# Redesigning a nanobody CDR3 against a DUF2505 domain

Target, a DUF2505 domain-containing protein from Gammaproteobacteria (possibly one domain of it): MKLELKHPYEAGLEHVLGAFFDESRIIEKNRKLGSRNVRVVELKRDDLSAKLVIEREMMTSAEVPGILASFHREWNQVRQEEHWFRKDDSEWHCEFRVRIENVPAKIQGIMKLQGSSENCTNHVSLNVRCDVPLLGKKVASFLAEDSRVKIEQEYEVLRQLL

Starting binder, a 124-residue nanobody (VHH): QVQLQESGGGLVQAGDSLRLSCAASGRTFSLEAIGWFRQAPGKEREFVAGIFWSSGSTHYADFVKGRFTISRDNVKNTVYLQMNSLKPEDTAVYYCAATDNIIITFRPDWLEYWGQGTQVTVSS

A model of the two together, with the target as the first chain:
């Protein structure tokens, strides 16, 4: 299940990128979205690249289909790994993956943050897959929609914290 | 699942050319990218060349420097590595690898499907 999202910011590329890698903003963003036990496990940055690893507990969306009940938990351990690379002065790229503990799904994608000193846009491409026979398509569809909602909420929160 | 089968390896002399093939089968409609890696004895596996399935965009390692060309045949679901001006240091097992992951770079840990490899030996 593939998703495409577009997130414009009325702030410059370097300002937004700095907020993406600011530990206190990362923690505050996740807490405002209802996550708990938010930890920045790794944050390494230089002029050309960055690596960010975040762990947190997240609640599942309110309605879980009955066929997915065996995977349902109120709180889910979530690990996100991001590898950022500078393409040029106006563009940074990211490859990322998300793991949900005890959920047999792969959530991964890319971001392309493009802009100037005054504004920028983050282009997000996400793929959700589940290799479980019979259930995999339904699990992937549920997680893709849940991810879409959470990523849009994350964008709105971050935009306000800039 | 996607299965990958390399072919075309062998023993050649320095300066010769060789063409490797990677045939993909199974659920190939979901592939995002496919590429070639190599591993010489005692060394880590390294990227050689890659092609993005939808766009046809190609990437090459710096050591390739125009000697190798990656191409594809969408009808046959096959990717080729044309290797020209071969050198003894090109001696390695060549692996085909592919992924359903949306990627920008060819990182081995993002490549989900691997062939068994084909030996290329370049004698001086």
């Amino acid at each position: 299940m593939k998703l495409e999202l577009k997130h414009p910011y009325e702030a410059g590329l370097e300002h937004v990128l700095g907020a993406f890698f600011d530990e206190s903003r990362i923690i505050e963003k996740n807490r405002k979205l209802g996550s708990r036990n938010v930890r920045v496990v790794e944050l390494k940055r230089d002029d050309l690249s960055a690596k960010l690893v975040i762990e947190r507990e997240m609640m599942t969306s309110a309605e879980v289909p009955g066929i997915l009940a065996s995977f349902h938990r109120e709180w889910n351990q979530v690990r996100q790994e991001e590898h950022w690379f500078r393409k040029d002065d106006s563009e940074w790229h990211c490859e990322f993956r998300v793991r949900i503990e005890n959920v047999p799904a792969k959530i991964q994608g890319i971001m392309k943050l493009q802009g100037s000193s005054e504004n920028c846009t983050n282009h997000v491409s996400l793929n959700v897959r589940c290799d479980v026979p019979l259930l995999g398509k339904k699990v992937a569809s549920f997680l893709a929609e849940d991810s879409r909602v959470k990523i849009e909420q994350e964008y709105e929160v971050l935009r306000q914290l800039l | 699942q996607v299965q990958l089968q390399e072919s075309g390896g062998g023993l050649v002399q320095a300066g010769d050319s060789l063409r490797l093939s990677c045939a993909a089968s199974g659920r190939t409609f979901s592939l995002e990218a496919i590429g070639w890696f190599r591993q010489a004895p005692g060394k880590e596996r390294e990227f050689v060349a890659g092609i993005f399935w939808s766009s046809g965009s190609t990437h090459y390692a710096d050591f390739v420097k125009g000697r190798f060309t990656i191409s594809r045949d969408n009808v046959k679901n096959t990717v080729y590595l044309q290797m020209n001006s071969l050198k003894p240091e090109d001696t390695a097992v060549y692996y085909c690898a592919a992924t359903d992951n949306i990627i920008i770079t060819f990182r081995p840990d993002w490549l989900e499907y691997w062939g068994q490899g084909t030996q290329v030996t370049v004698s001086s």

Structures and outcomes alike were computed, not measured, so whether any of these designs binds is unknown. Residues are numbered sequentially along each chain.

## The site and the starting interface

The binder met a strand-rich face of the target, almost entirely through CDR3. At one end of the site, the target's K106 and R129 offered positive charge, which binder D100 and E112 answered with salt bridges. Binder N101 sat nearby, against target Q108 and R129. In the middle, binder I102 and I104 packed around target I110, with I104 also touching H93 and E95, while I103 made little contact. At the other end, binder T105, R107, D109 and W110 worked around target H83, E95 and R97. Outside CDR3, only E32 in CDR1 contributed, through a salt bridge to target K2.

## Mutant 1: E112D

E112D — predicted effect: neutral for binding. The starting design remained the running best. E112 had bridged target K106 and R129; D112 kept only the K106 bridge. Binder D100 picked up a salt bridge with K106, and R107 one with target E95. Aspartate carries the same charge on a shorter side chain, so the new charge pairs may have offset the lost one.

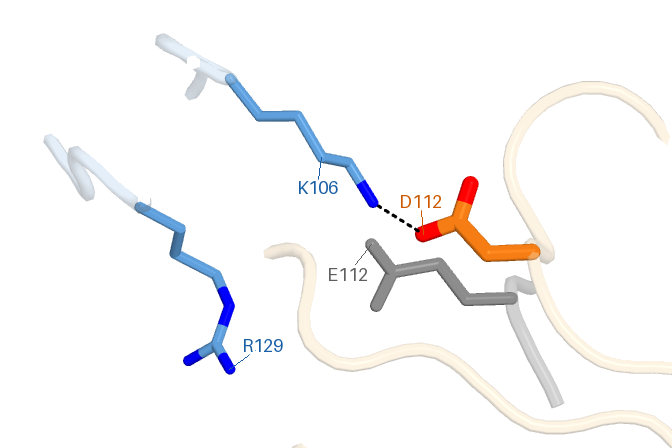
E112D in close-up, with the old side chain in gray, the new one in orange and target residues K106 and R129 in blue. These views use one predicted model apiece and draw its polar contacts as dashes; the text goes by what most predictions agree on, which may be fewer bonds.

## Mutant 2: I103W/I104M

Predicted binding after I103W/I104M was far weaker, and the pair was dropped. I103 had made only slight contact with target E95 and I110, whereas I104 had packed on H93, E95 and I110 and held E95 through a backbone hydrogen bond. Neither new residue could be placed reliably in the model. The bulk of tryptophan may have disturbed the loop, but the two mutations were not separated.

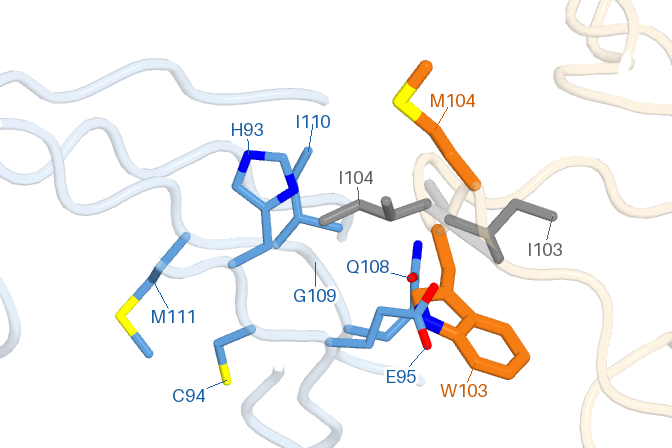
I103W/I104M laid onto the earlier design's pose, with target residues H93, C94, E95, Q108, G109, I110 and M111.

## Mutant 3: N101Y

Judged against the running best, N101Y was predicted to confer diminished binding to the target, and it was not kept. N101 had packed on target Q108 and hydrogen-bonded to R129. The model gave no trustworthy position for Y101, so its contacts cannot be read. A large, rigid ring may simply fit poorly where the small asparagine had been.

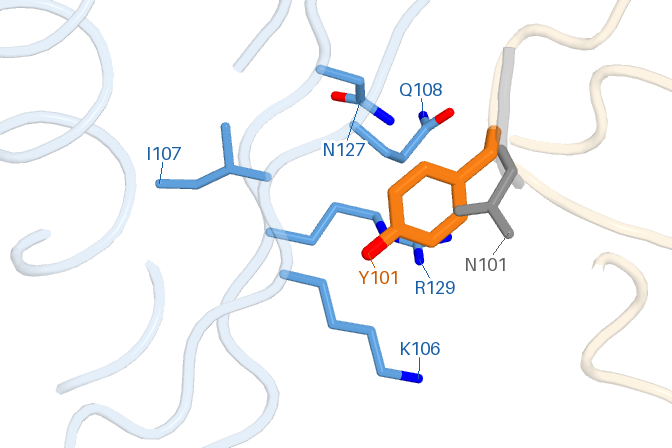
N101Y laid onto the earlier design's pose, with target residues K106, I107, Q108, N127 and R129.

## Mutant 4: D100W

With D100W installed, the binder was expected to prove an equivalent binder, and the starting design stayed the running best. D100 had packed on target R129 and formed a salt bridge with it. W100 lost the charge pair but still packed on R129, and its backbone hydrogen-bonded to target N127. Elsewhere, the N101 bond to R129 and the E112 bridge to K106 disappeared, while W110 gained contact with Q108. An aromatic ring can stack against arginine, which may have made up for the missing charge.

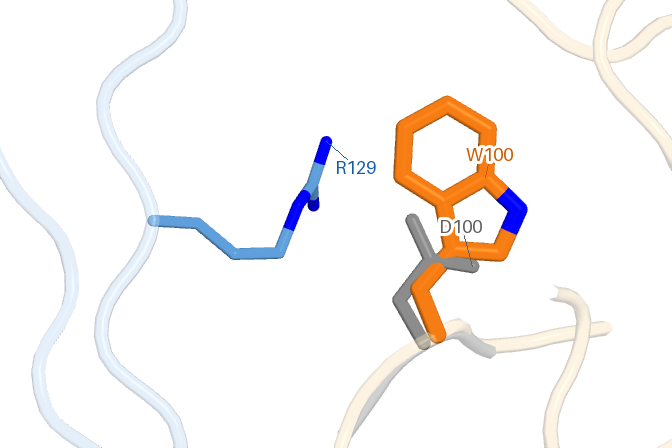
D100W in close-up beside target residue R129.

## Mutant 5: I104L

The I104L variant's predicted affinity probably rose above the running best, and L104 was carried forward. L104 kept I104's packing on target H93, E95 and I110 and its backbone hydrogen bond to E95, and added contact with F85. Around it, N101 exchanged its bond to R129 for one to N127, and I102 reached G109. The two side chains are equal in size but branch differently, which probably let leucine extend to F85.

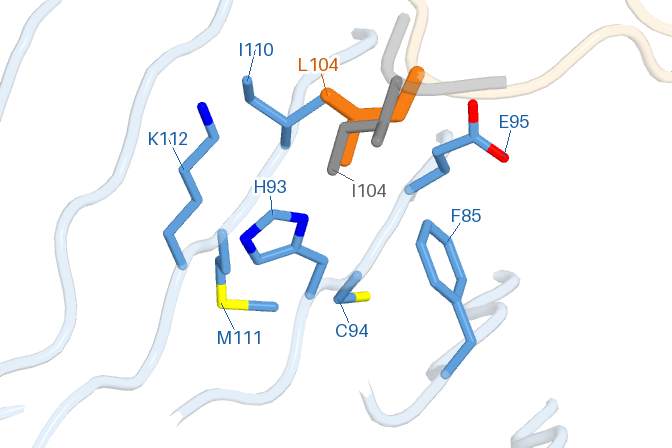
I104L in close-up, with target residues F85, H93, C94, E95, I110, M111 and K112.

## Mutant 6: E112D

E112D, now tried beside L104 — predicted effect: unfavorable for binding. The running best kept E112. In that design E112 made only marginal contact with target K106, and D112 had no dependable position at all. Aspartate's shorter reach may have counted against it here, though so slight a starting contact explains little of the drop.

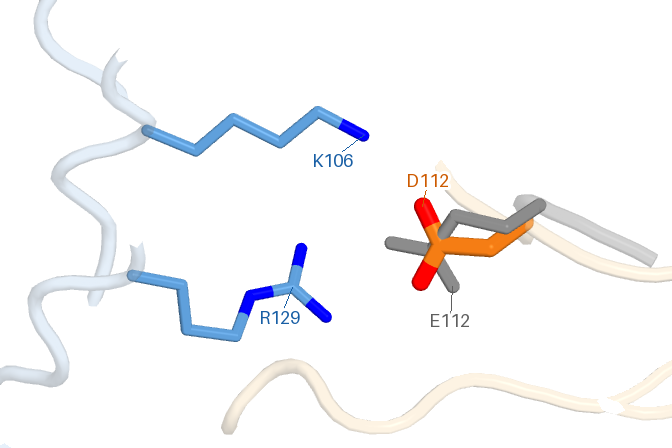
E112D in the L104 background, with target residues K106 and R129.

## Mutant 7: I102Q/L104A

Predicted binding after I102Q/L104A was far weaker, and the running best was unchanged. I102 had packed on target G109 and I110, with a backbone hydrogen bond to Q108. L104 had covered F85, H93, E95 and I110, and its backbone had bonded to E95. Neither replacement settled into a credible pose. One mutation swapped a greasy side chain for a polar one and the other removed most of its bulk, so lost hydrophobic packing is a likely cause, with the shares unknown.

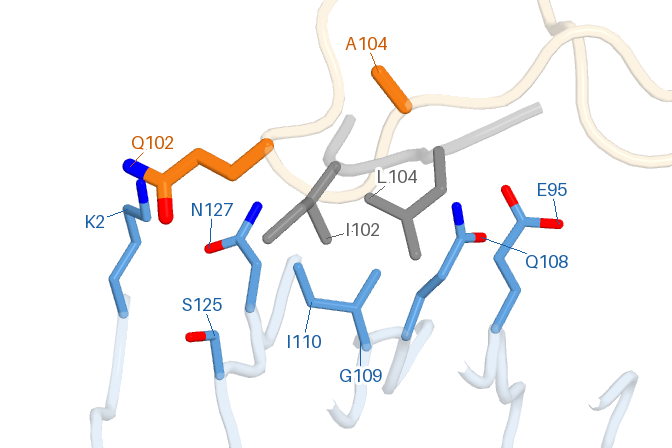
I102Q/L104A laid onto the earlier design's pose, with target residues K2, E95, Q108, G109, I110, S125 and N127.

## Mutant 8: N101M

Judged against the running best, N101M was predicted to confer improved binding to the target, and M101 was carried forward. N101 had packed on target Q108 and hydrogen-bonded to N127. M101 gave up that bond but packed on K106, Q108, N127 and R129 together. The backbones of binder I102 and D109 also gained hydrogen bonds, to N127 and R97. Methionine is long and flexible, which probably suits a surface built from the stems of several polar residues.

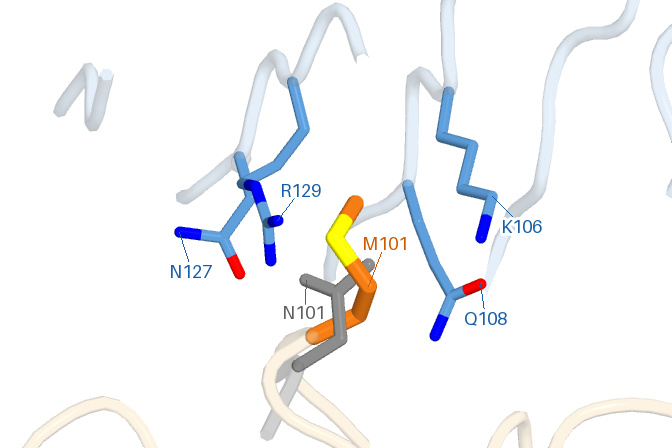
N101M in close-up, with target residues K106, Q108, N127 and R129.

## Mutant 9: T105H

With T105H installed, the binder was expected to prove an inferior binder, and T105 was retained. T105 packed on target F85 and E95 and hydrogen-bonded to E95 through both backbone and side chain. H105 reproduced every one of those contacts. The only recorded loss was the hydrogen bond from binder R107 to target H83. Histidine's greater bulk may have nudged its neighbor, but the contacts leave the result largely unexplained.

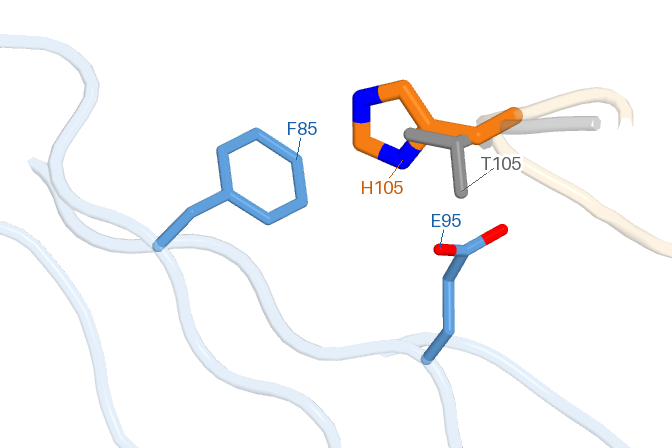
T105H in close-up, with target residues F85 and E95.

## Mutant 10: I103T/E112D

The I103T/E112D variant's predicted affinity probably rose above the running best, and both mutations were carried forward. I103 had grazed target E95, Q108 and I110; T103 hydrogen-bonded to E95. E112 had bridged K106 alone, whereas D112 bridged and packed on both K106 and R129. Binder D100 also gained a backbone bond to N127. A small polar residue facing a glutamate and an acid between two basic residues are both sensible chemistry, but the pair was tested together, so neither can claim the gain.

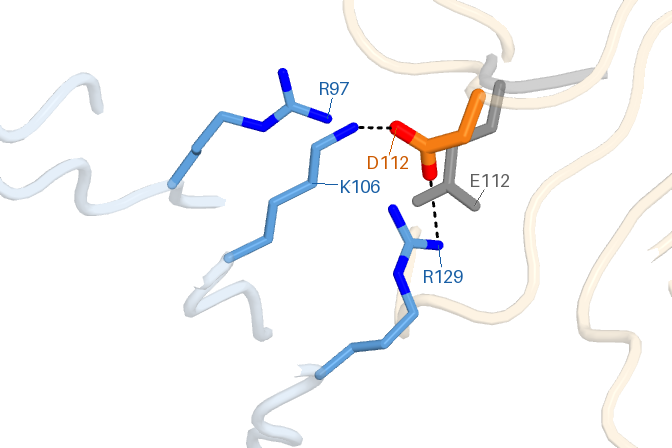
E112D from the I103T/E112D mutant, with target residues R97, K106 and R129.

## Mutant 11: T105D

T105D — predicted effect: strongly unfavorable for binding. T105 stayed. The backbone hydrogen bond to target E95 survived, but the side-chain bond and the packing on F85 and E95 were gone. D105 instead placed a negative charge near E95, and repulsion between the two acids is the likely reason.

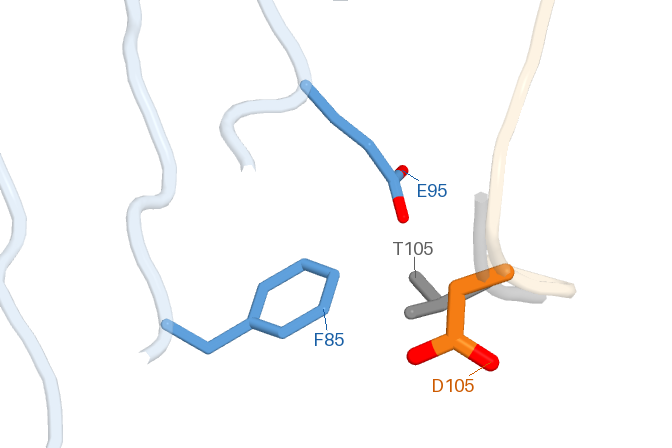
T105D in close-up, with target residues F85 and E95.

## Mutant 12: L104V/T105N

Predicted binding after L104V/T105N was far weaker, and the running best held. L104 had packed on target H93, C94, E95 and I110, with a backbone hydrogen bond to E95. V104 touched F85, E95 and I110 but lost H93, C94 and the backbone bond. N105 kept T105's hydrogen bonds to E95 but no longer packed on F85. Valine's shorter side chain probably covered less of the surface, though N105 may share the blame.

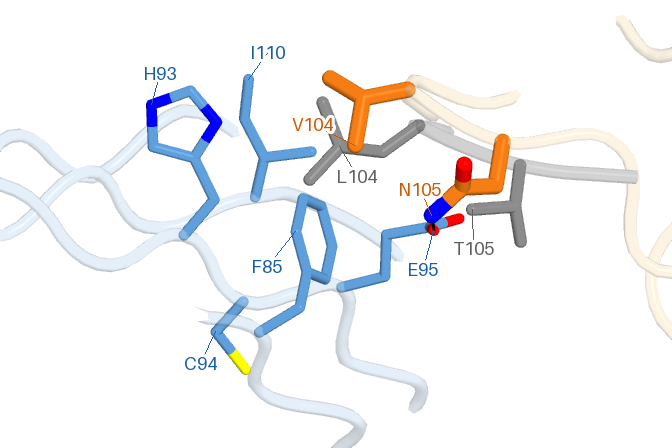
L104V/T105N in close-up, with target residues F85, H93, C94, E95 and I110.

## Mutant 13: T105N/W110F

Judged against the running best, T105N/W110F was predicted to confer much diminished binding to the target, and it was discarded. N105 lost the side-chain hydrogen bond to target E95. F110 kept most of W110's broad packing and its backbone bond to R97, losing only E81. Binder R107 also lost its salt bridge with E95, and binder D109 now sat near E81, a like charge. Weaker polar and charged pairing around E95 may explain the fall, but the two mutations cannot be told apart.

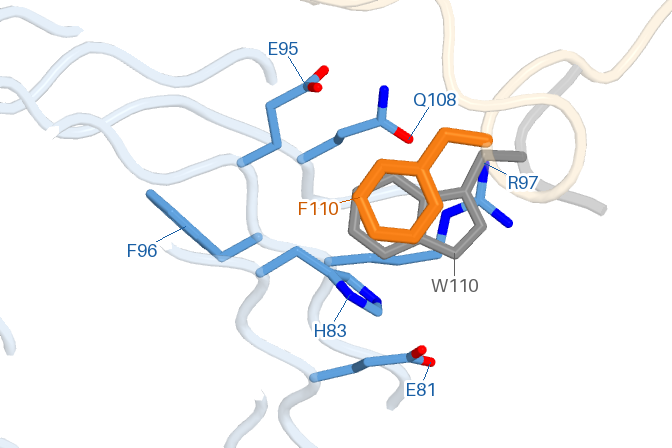
W110F from the T105N/W110F mutant, with target residues E81, H83, E95, F96, R97 and Q108.

## Mutant 14: D100I/R107F

With D100I/R107F installed, the binder was expected to prove a far inferior binder, and the running best was kept. D100 had formed a salt bridge with target R129, while R107 had paired with E95 and hydrogen-bonded to H83. Neither new side chain could be located with confidence. Both mutations replaced a charged residue with a hydrophobic one, so the loss of two charge pairs is a reasonable inference for the combination.

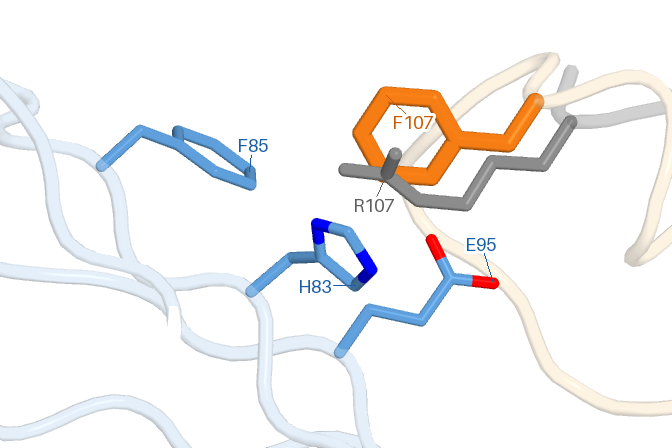
R107F from the D100I/R107F mutant, with target residues H83, F85 and E95.

## Mutant 15: T103F

The T103F variant's predicted affinity probably sank below the running best, so T103 stayed. T103's hydrogen bond to target E95 vanished, and F103 merely skimmed E95, Q108 and I110. Binder E32 lost its bridge to K2, and D100 its backbone bond to N127. Phenylalanine cannot form a side-chain hydrogen bond, and its bulk seems to have bought little contact in return.

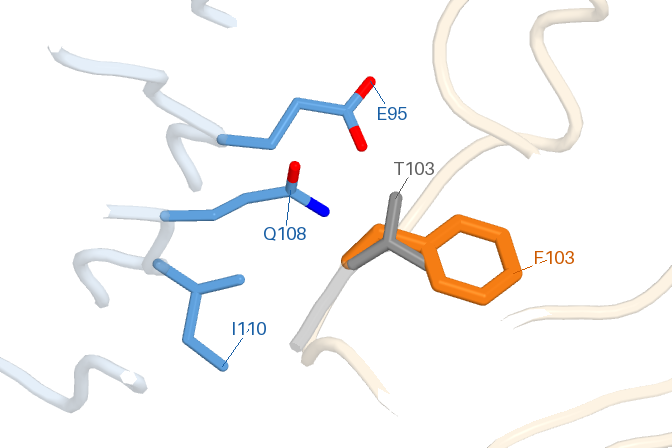
T103F in close-up, with target residues E95, Q108 and I110.

## Mutant 16: M101N

M101N — predicted effect: strongly unfavorable for binding. M101 was retained. It had packed on target K106, I107, Q108, N127 and R129; N101 packed only on Q108 and hydrogen-bonded to N127. The backbone bonds from binder D100 and I102 to N127 were also lost. One hydrogen bond probably could not replace the broad cover of the longer side chain.

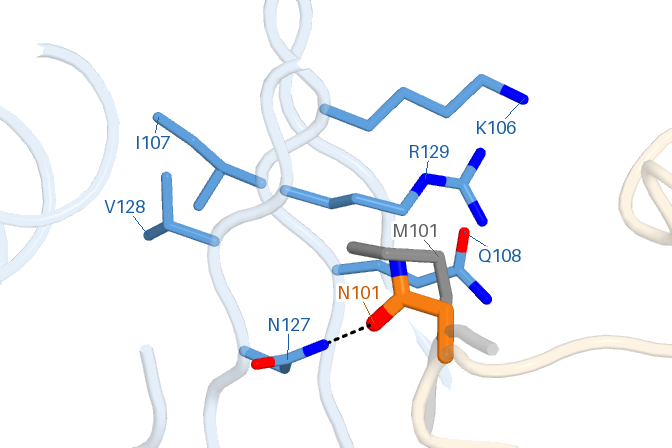
M101N in close-up, with target residues K106, I107, Q108, N127, V128 and R129.

## The final design

The overall best was the I103T/E112D mutant, which also carried I104L and N101M. It was predicted to bind far better than the starting design.

Final binder: QVQLQESGGGLVQAGDSLRLSCAASGRTFSLEAIGWFRQAPGKEREFVAGIFWSSGSTHYADFVKGRFTISRDNVKNTVYLQMNSLKPEDTAVYYCAATDMITLTFRPDWLDYWGQGTQVTVSS

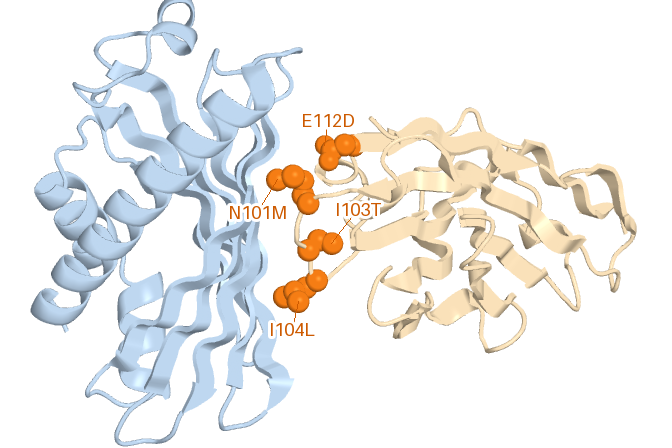
The whole final complex, with the target in pale blue, the binder in pale orange and the side chains that differ from the start as orange spheres.

## What this target wants from a binder

The predictions favor a CDR3 that lies along the strands and matches each stretch in kind. Position 101 has the clearest evidence: a long, flexible hydrophobic side chain was favored over asparagine in both directions of the swap, and tyrosine also fared poorly in the starting design. Position 104 favors leucine, which beat isoleucine directly. Methionine, alanine and valine did badly there, but only alongside other mutations.

Position 105 favors threonine beside target E95. Histidine was worse and aspartate much worse, so a second acid there is best avoided; asparagine was tried only in losing pairs. At position 103, threonine was favored over phenylalanine, but its advantage over isoleucine was never isolated.

Acids at 100 and 112 suit target K106 and R129, with limits. Tryptophan matched aspartate at 100 in the starting design, and the choice between glutamate and aspartate at 112 shifted with the surrounding sequence. Keeping I102 hydrophobic, R107 basic and W110 aromatic and large is prudent, since each makes several modelled contacts, but they were changed only in pairs and their separate worth remains open.